Interface substitutions in a minibinder against the BtsR response regulatory domain

A binder for this site on the response regulatory domain of BtsR, a transcriptional regulatory protein of Salmonella typhimurium, had to cover exposed valine, isoleucine and methionine side chains while accommodating the acidic and basic residues around them. All structures and binding effects described here were computed and would have to be verified by experiment.

Target sequence: KVLIVDDEPLARENLRILLQGQDDIEIVGECANAVEAIGAVHKLRPDVLFLDIQMPRISGLEMVGMLDPEHRPYIVFLTAFDEYAIKAFEEHAFDYLLKPIEEKRLEKTLHRLR

Starting minibinder sequence: MNEFDRGLKGEDREYYREVKRRKRELVEELKRAKNKREVDRIAFRIERLFVKFIKYFEGMKDKKFRAKLYGEMADVDEVLEVARRFANQ

A model of the two together, with the target as the first chain:
Amino acid sequence: KVLIVDDEPLARENLRILLQGQDDIEIVGECANAVEAIGAVHKLRPDVLFLDIQMPRISGLEMVGMLDPEHRPYIVFLTAFDEYAIKAFEEHAFDYLLKPIEEKRLEKTLHRLR
Amino acid sequence: MNEFDRGLKGEDREYYREVKRRKRELVEELKRAKNKREVDRIAFRIERLFVKFIKYFEGMKDKKFRAKLYGEMADVDEVLEVARRFANQ
């Protein structure tokens, strides 16, 4: 089960299309902000969270701290930022994907999740 | 009385109840919205209410309980349903 969180509709659509090509993935929801995502994680209990870092008001990084540590999904951050700078601060992400998301790079992440 | 009323004390419990009451009022106002602009305005007020709620409990030590509290307050299914009806306006 996968939840997509990104405040940009076109970004969500792009990732949705790439994930729909994967037979073993069920997209259980899409969220445009942290409030929607926190509620959706609580209700739907996704296995994986694709989470945009740059969201207004509550960032993806801040949102992770608000999730239940005992029932936290695998987190794959989506970012336009320099990945080296993010890795220096991040201890809890499963993976990072640079935007624009490339199919081959996404497949590597998905292989590791399996 | 739910597990959050039992797990919160004094000022914290009263604040939780006040935020719940305020959220319910905004959801009812949202059901009466007539156009996308009103829906967006009310949805923004709900999000601001939640941001304040998060900041109030930011220092809570029991992170498991806090996460459940946030998840319960972040239930916006009714907001999303109304918003979808006006998405193309």

Each variant was made from, and compared with, the template, meaning the best design up to that point. Swaps refer to the 89-residue helical binder, and target residues are identified as such.

1. Glu47Leu/Ile54Thr altered helix 3, where Glu47 formed a salt bridge with target Arg57 and Ile54 rested against target Met66. The variant underperformed in silico. It could not be placed reliably on the target, perhaps because a charge pair and a nonpolar contact were disturbed together.

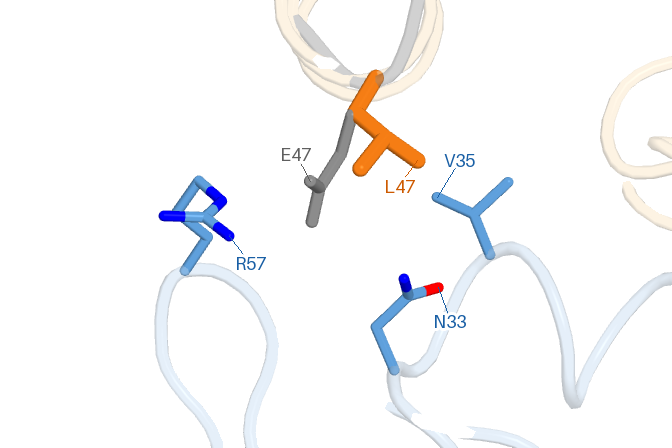
Glu47Leu overlaid on the template's pose near target Asn33, Val35 and Arg57, with the old side chain gray, the new one orange and target residues blue. Dashes in these pictures mark polar contacts in a single prediction; the text follows the consensus of the predictions, so the two can differ.

2. Lys55Arg/Ala74Pro replaced a helix 3 lysine with no consistent target contact and a helix 4 alanine lying against target Val35 and Ile38. Predicted affinity rose, and this variant became the template. Arg55 formed a salt bridge with target Glu62 and a hydrogen bond to the backbone of target Arg57, while Pro74 met target Val35 and Gly39. Among other shifts, Ile54 reached target Ile58 and Glu72 hydrogen-bonded to target His42. Arginine's ability to engage several acceptors at once may explain the gain, although neither swap was tested alone.

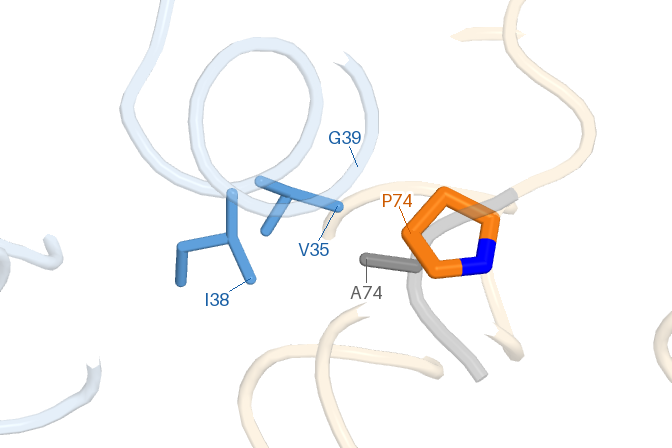
Ala74Pro beside target Val35, Ile38 and Gly39.

3. Arg55Tyr exchanged the arginine that engaged Glu62 and the Arg57 backbone of the target. The swap was predicted to be deleterious. No dependable binding mode emerged, plausibly because a neutral aromatic ring could not take over the charge pairing.

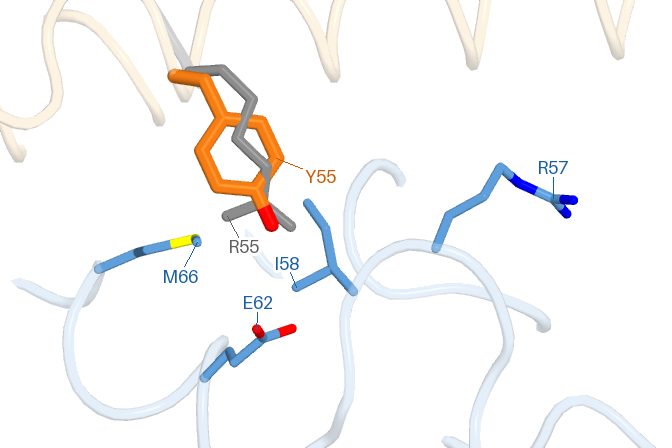
Arg55Tyr with target Arg57, Ile58, Glu62 and Met66.

4. Ala83Gln lengthened a helix 5 residue that had no persistent partner on the target. The variant outperformed the template in silico and replaced it. Gln83 also lacked a stable contact, while Glu47 left target Val35 and Glu58 approached the like-charged target Glu62. These contacts did not explain the improvement.

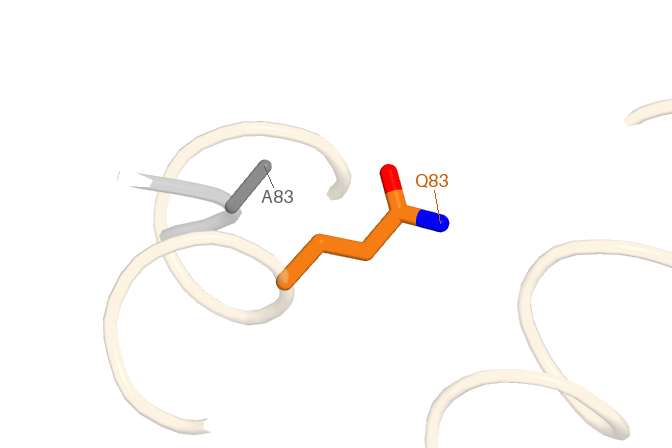
Ala83Gln, with no target residue near enough to be drawn.

5. Phe50Leu/Pro74Ala changed residues in helices 3 and 4 that both touched target Val35. The pair was expected to enhance affinity greatly, and both swaps were carried forward. Leu50 stayed against target Val35, and Ala74 contacted target Val35 and Ile38. Glu47 returned to target Val35, Lys63 met target Pro69 and Asp75 formed a salt bridge with target Lys43, although Glu72 drew back from target His42. A smaller side chain at 50 and a less constrained backbone at 74 may have let the helices seat better, but their contributions were not separated.

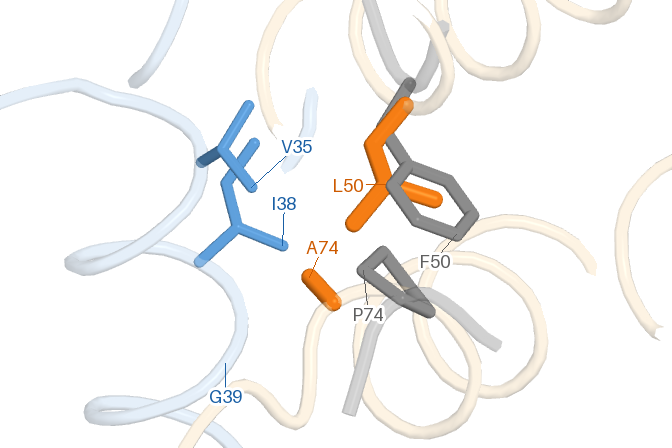
Phe50Leu/Pro74Ala around target Val35, Ile38 and Gly39.

6. Glu47Leu, now made alone, replaced the glutamate that lay against target Asn33, Val35 and Arg57 and paired with the arginine's charge. Predicted affinity fell sharply. The model gave no reliable complex, suggesting that a nonpolar side chain of similar size could not stand in for the carboxylate.

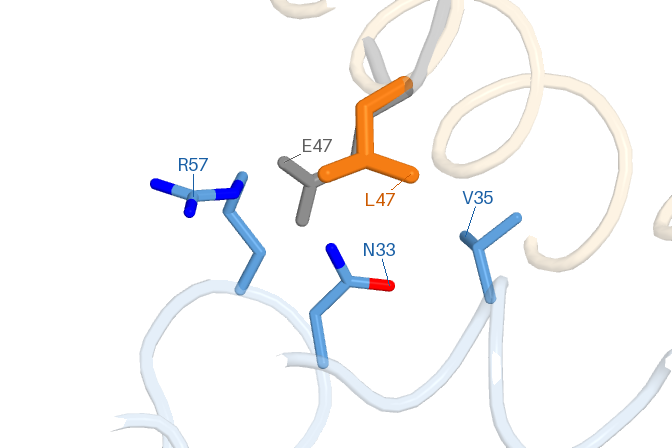
Glu47Leu superimposed on the template's pose, with target Asn33, Val35 and Arg57.

7. Glu47Ile put a β-branched hydrocarbon in place of the same partner of target Arg57. This was predicted to be strongly harmful. The binder's placement was again uncertain, and the lost salt bridge was the likely cause shared with leucine.

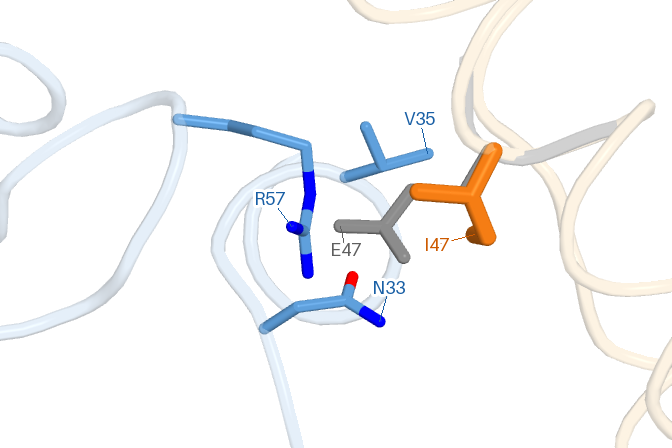
Glu47Ile overlaid on the template's pose beside target Asn33, Val35 and Arg57.

8. Glu47Gln/Ala74Asn introduced amides at the glutamate paired with target Arg57 and the alanine touching target Val35 and Ile38. The variant underperformed by a wide margin in silico. Gln47 only grazed target Asn33, Val35 and Arg57, whereas Asn74 kept the alanine's neighbors. The missing charge, a larger polar group against nonpolar side chains, or both could have been responsible.

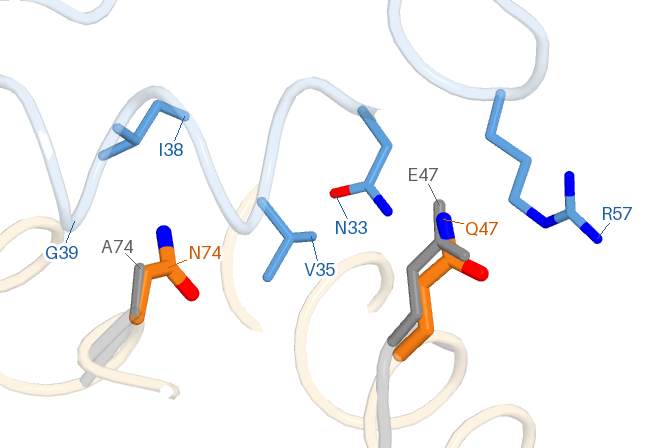
Glu47Gln/Ala74Asn with target Asn33, Val35, Ile38, Gly39 and Arg57.

9. Ile54Gln/Glu72Leu replaced the isoleucine nestled against target Ile58 and Met66, along with a helix 4 glutamate at the edge of target His42. A large reduction in affinity was expected. No well-defined complex was obtained. An amide probably suited the hydrophobic patch poorly, though a cost from Leu72 could not be excluded.

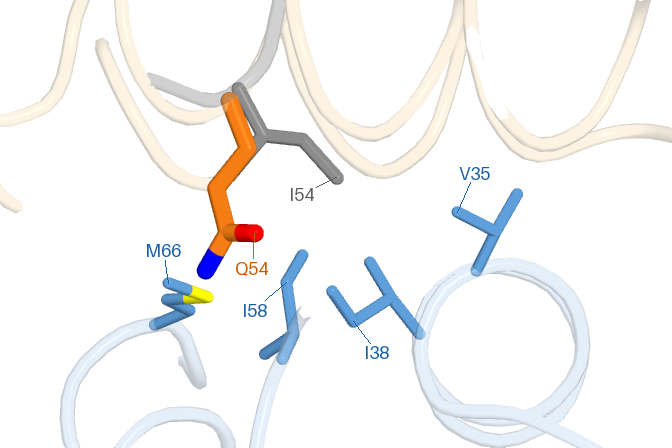
Ile54Gln superimposed on the template's pose near target Val35, Ile38, Ile58 and Met66.

10. Glu47Tyr placed an aromatic ring where glutamate had contacted target Asn33, Val35 and Arg57. Predicted affinity fell. Tyr47 retained only the contact with target Val35, which again suggested that packing did not compensate for the charge pair.

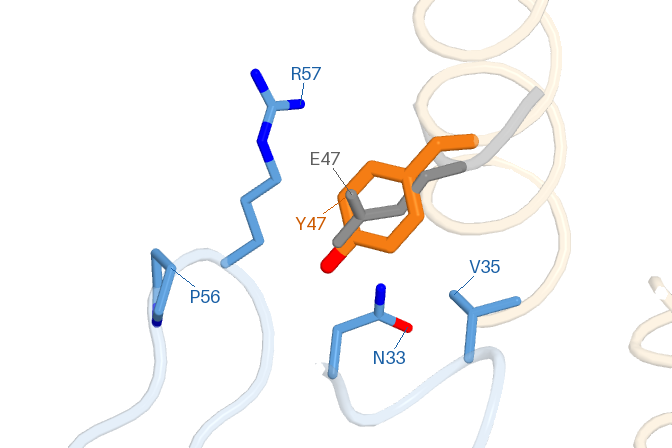
Glu47Tyr with target Asn33, Val35, Pro56 and Arg57.

11. Gly71Asn/Glu72Thr changed adjacent helix 4 residues, the glycine skimming target Ile38, Gly39 and His42 and the glutamate just reaching that histidine. The combination was predicted to be highly deleterious. Asn71 pressed against target His42 and hydrogen-bonded to it, but Thr72 had no lasting partner, and Glu47 and Ala74 both lost target Val35. Adding a side chain at 71 may have pushed the binder off that valine, although this swap was not isolated.

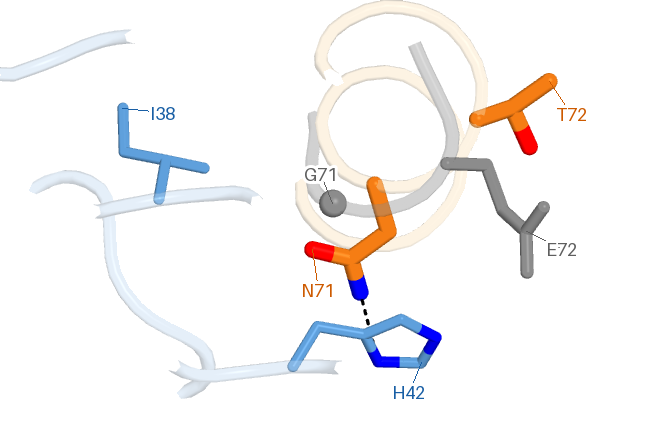
Gly71Asn/Glu72Thr beside target Ile38 and His42.

12. Asp77Glu extended the helix 5 aspartate that leaned on target Lys43 and formed a salt bridge with it. The swap was predicted to be neutral and was not retained. Glu77 made only marginal contact with the lysine, and Asp75 also lost its bridge, so these charge pairs appeared to contribute little.

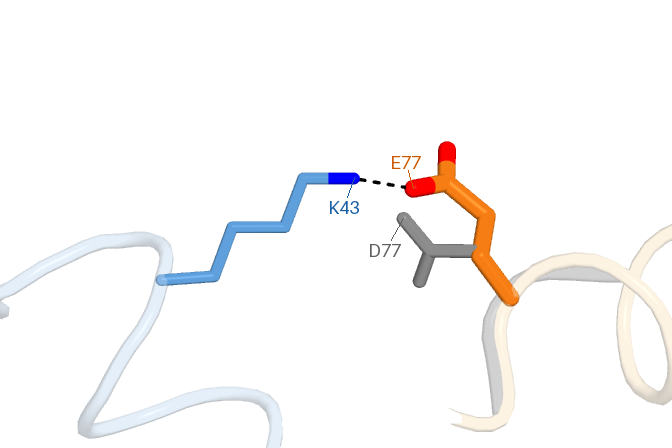
Asp77Glu next to target Lys43.

13. Glu47Asp/Gln83Arg shortened the acidic partner of target Arg57 and replaced a glutamine that brushed target Glu36. Predicted affinity was essentially unchanged, and the template was kept. Asp47 preserved the salt bridge without the glutamate's packing, while Arg83 found no regular partner. Unless the swaps offset each other, charge mattered more than length at position 47.

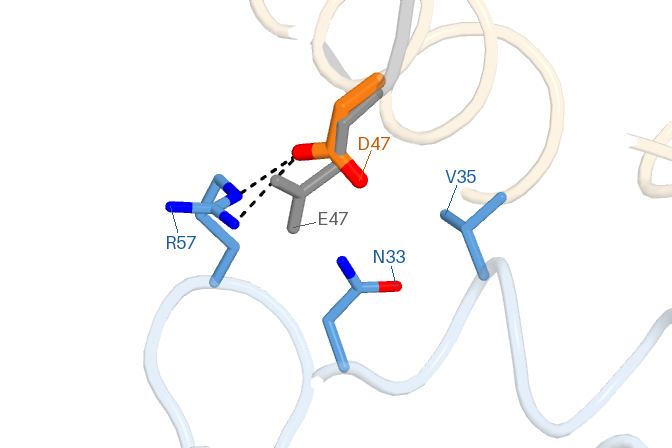
Glu47Asp with target Asn33, Val35 and Arg57.

14. Ala74Phe enlarged the methyl group that sat against target Val35 and Ile38. This was expected to reduce affinity substantially. Phe74 touched the same residues and Ala67 gained target Leu67, but Glu47 lost target Val35 and Lys63 lost target Pro69. The ring probably needed more room than was available and shifted the binder.

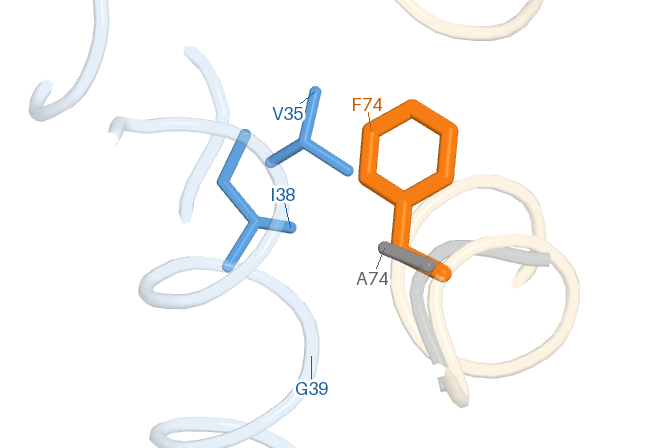
Ala74Phe beside target Val35, Ile38 and Gly39.

15. Met60Ala trimmed a residue in the loop between helices 3 and 4 that made no sustained target contact. It was predicted to be harmless but offered no gain, and it was not adopted. Ala60 likewise had no partner, consistent with a position outside the interface.

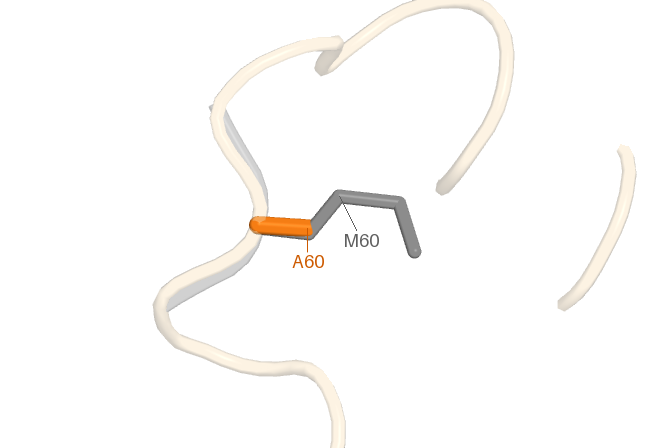
Met60Ala, with no target residue close enough to show.

16. Val51Glu/Asp75Ser replaced a helix 3 valine lying against target Arg57 and Ile58 and the loop aspartate paired with target Lys43. In silico, the variant underperformed the template. Glu51 kept the valine's contacts and added a salt bridge to target Arg57, while Ser75 scarcely reached target Gly39. However, Glu47 lost its packing against target Val35 and Arg57, and binder Arg48 came up against the like-charged arginine. A second acid may have disrupted the existing arrangement, though the swap at 75 could also have contributed.

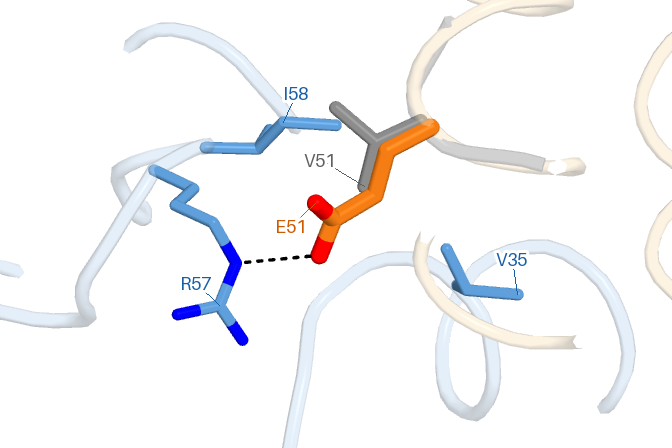
Val51Glu with target Val35, Arg57 and Ile58.

17. Ala74Tyr introduced a phenol ring at the alanine facing target Val35 and Ile38. Predicted affinity fell steeply. No trustworthy bound arrangement was found, and, as with phenylalanine, excess bulk was the likely reason.

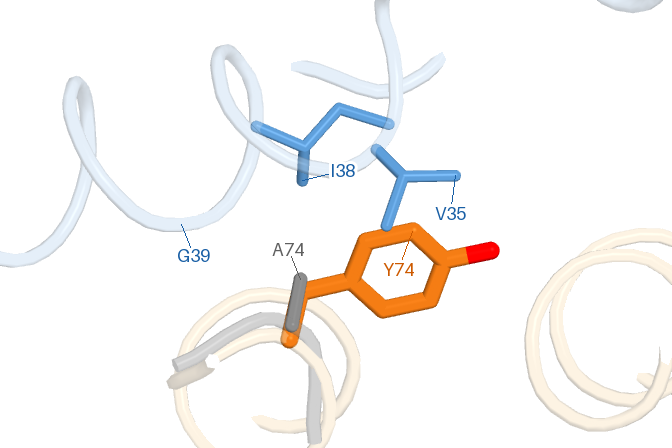
Ala74Tyr near target Val35, Ile38 and Gly39.

The best design overall was variant 5, which far outperformed the starting design in silico and had a confidently predicted interface. It carried Phe50Leu/Lys55Arg/Ala83Gln, with position 74 back at its original alanine.

Final minibinder sequence: MNEFDRGLKGEDREYYREVKRRKRELVEELKRAKNKREVDRIAFRIERLLVKFIRYFEGMKDKKFRAKLYGEMADVDEVLEVQRRFANQ

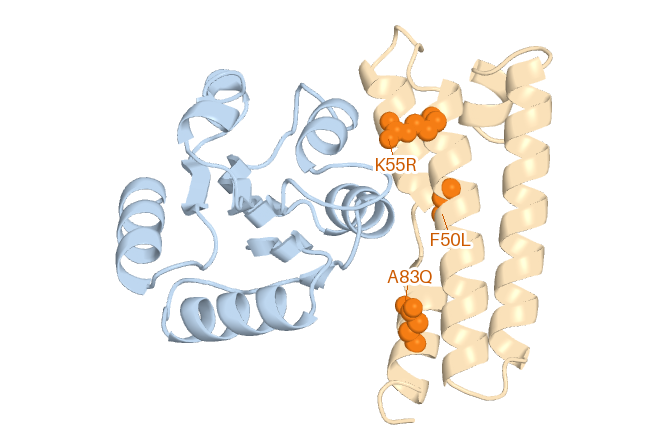
The final complex, with the target pale blue, the binder pale orange and side chains that differ from the start shown as orange spheres.

The predictions favored a binder that combined compact hydrophobic packing with charged partners for target Arg57 and Glu62. At binder position 47 they favored a carboxylate, either glutamate or apparently aspartate, and every variant lacking one underperformed. At 55 they favored arginine, which reached both Glu62 and the Arg57 backbone of the target, over tyrosine. In the preferred design, Leu50 and Ala74 covered target Val35, with Ala74 also meeting target Ile38, while Val51, Ile54 and the unvaried Tyr70 covered the patch formed by target Ile58 and Met66.

The clearest changes to avoid, according to the predictions, were loss of the negative charge at 47 and aromatic bulk at 74. Polar replacements at 51 and 54 and a side chain in place of Gly71 also looked unfavorable, but only on the evidence of paired swaps. The salt bridges to target Lys43 and the loop side chain at 60 appeared more forgiving, and Gln83 was favored over alanine for reasons the contacts did not reveal.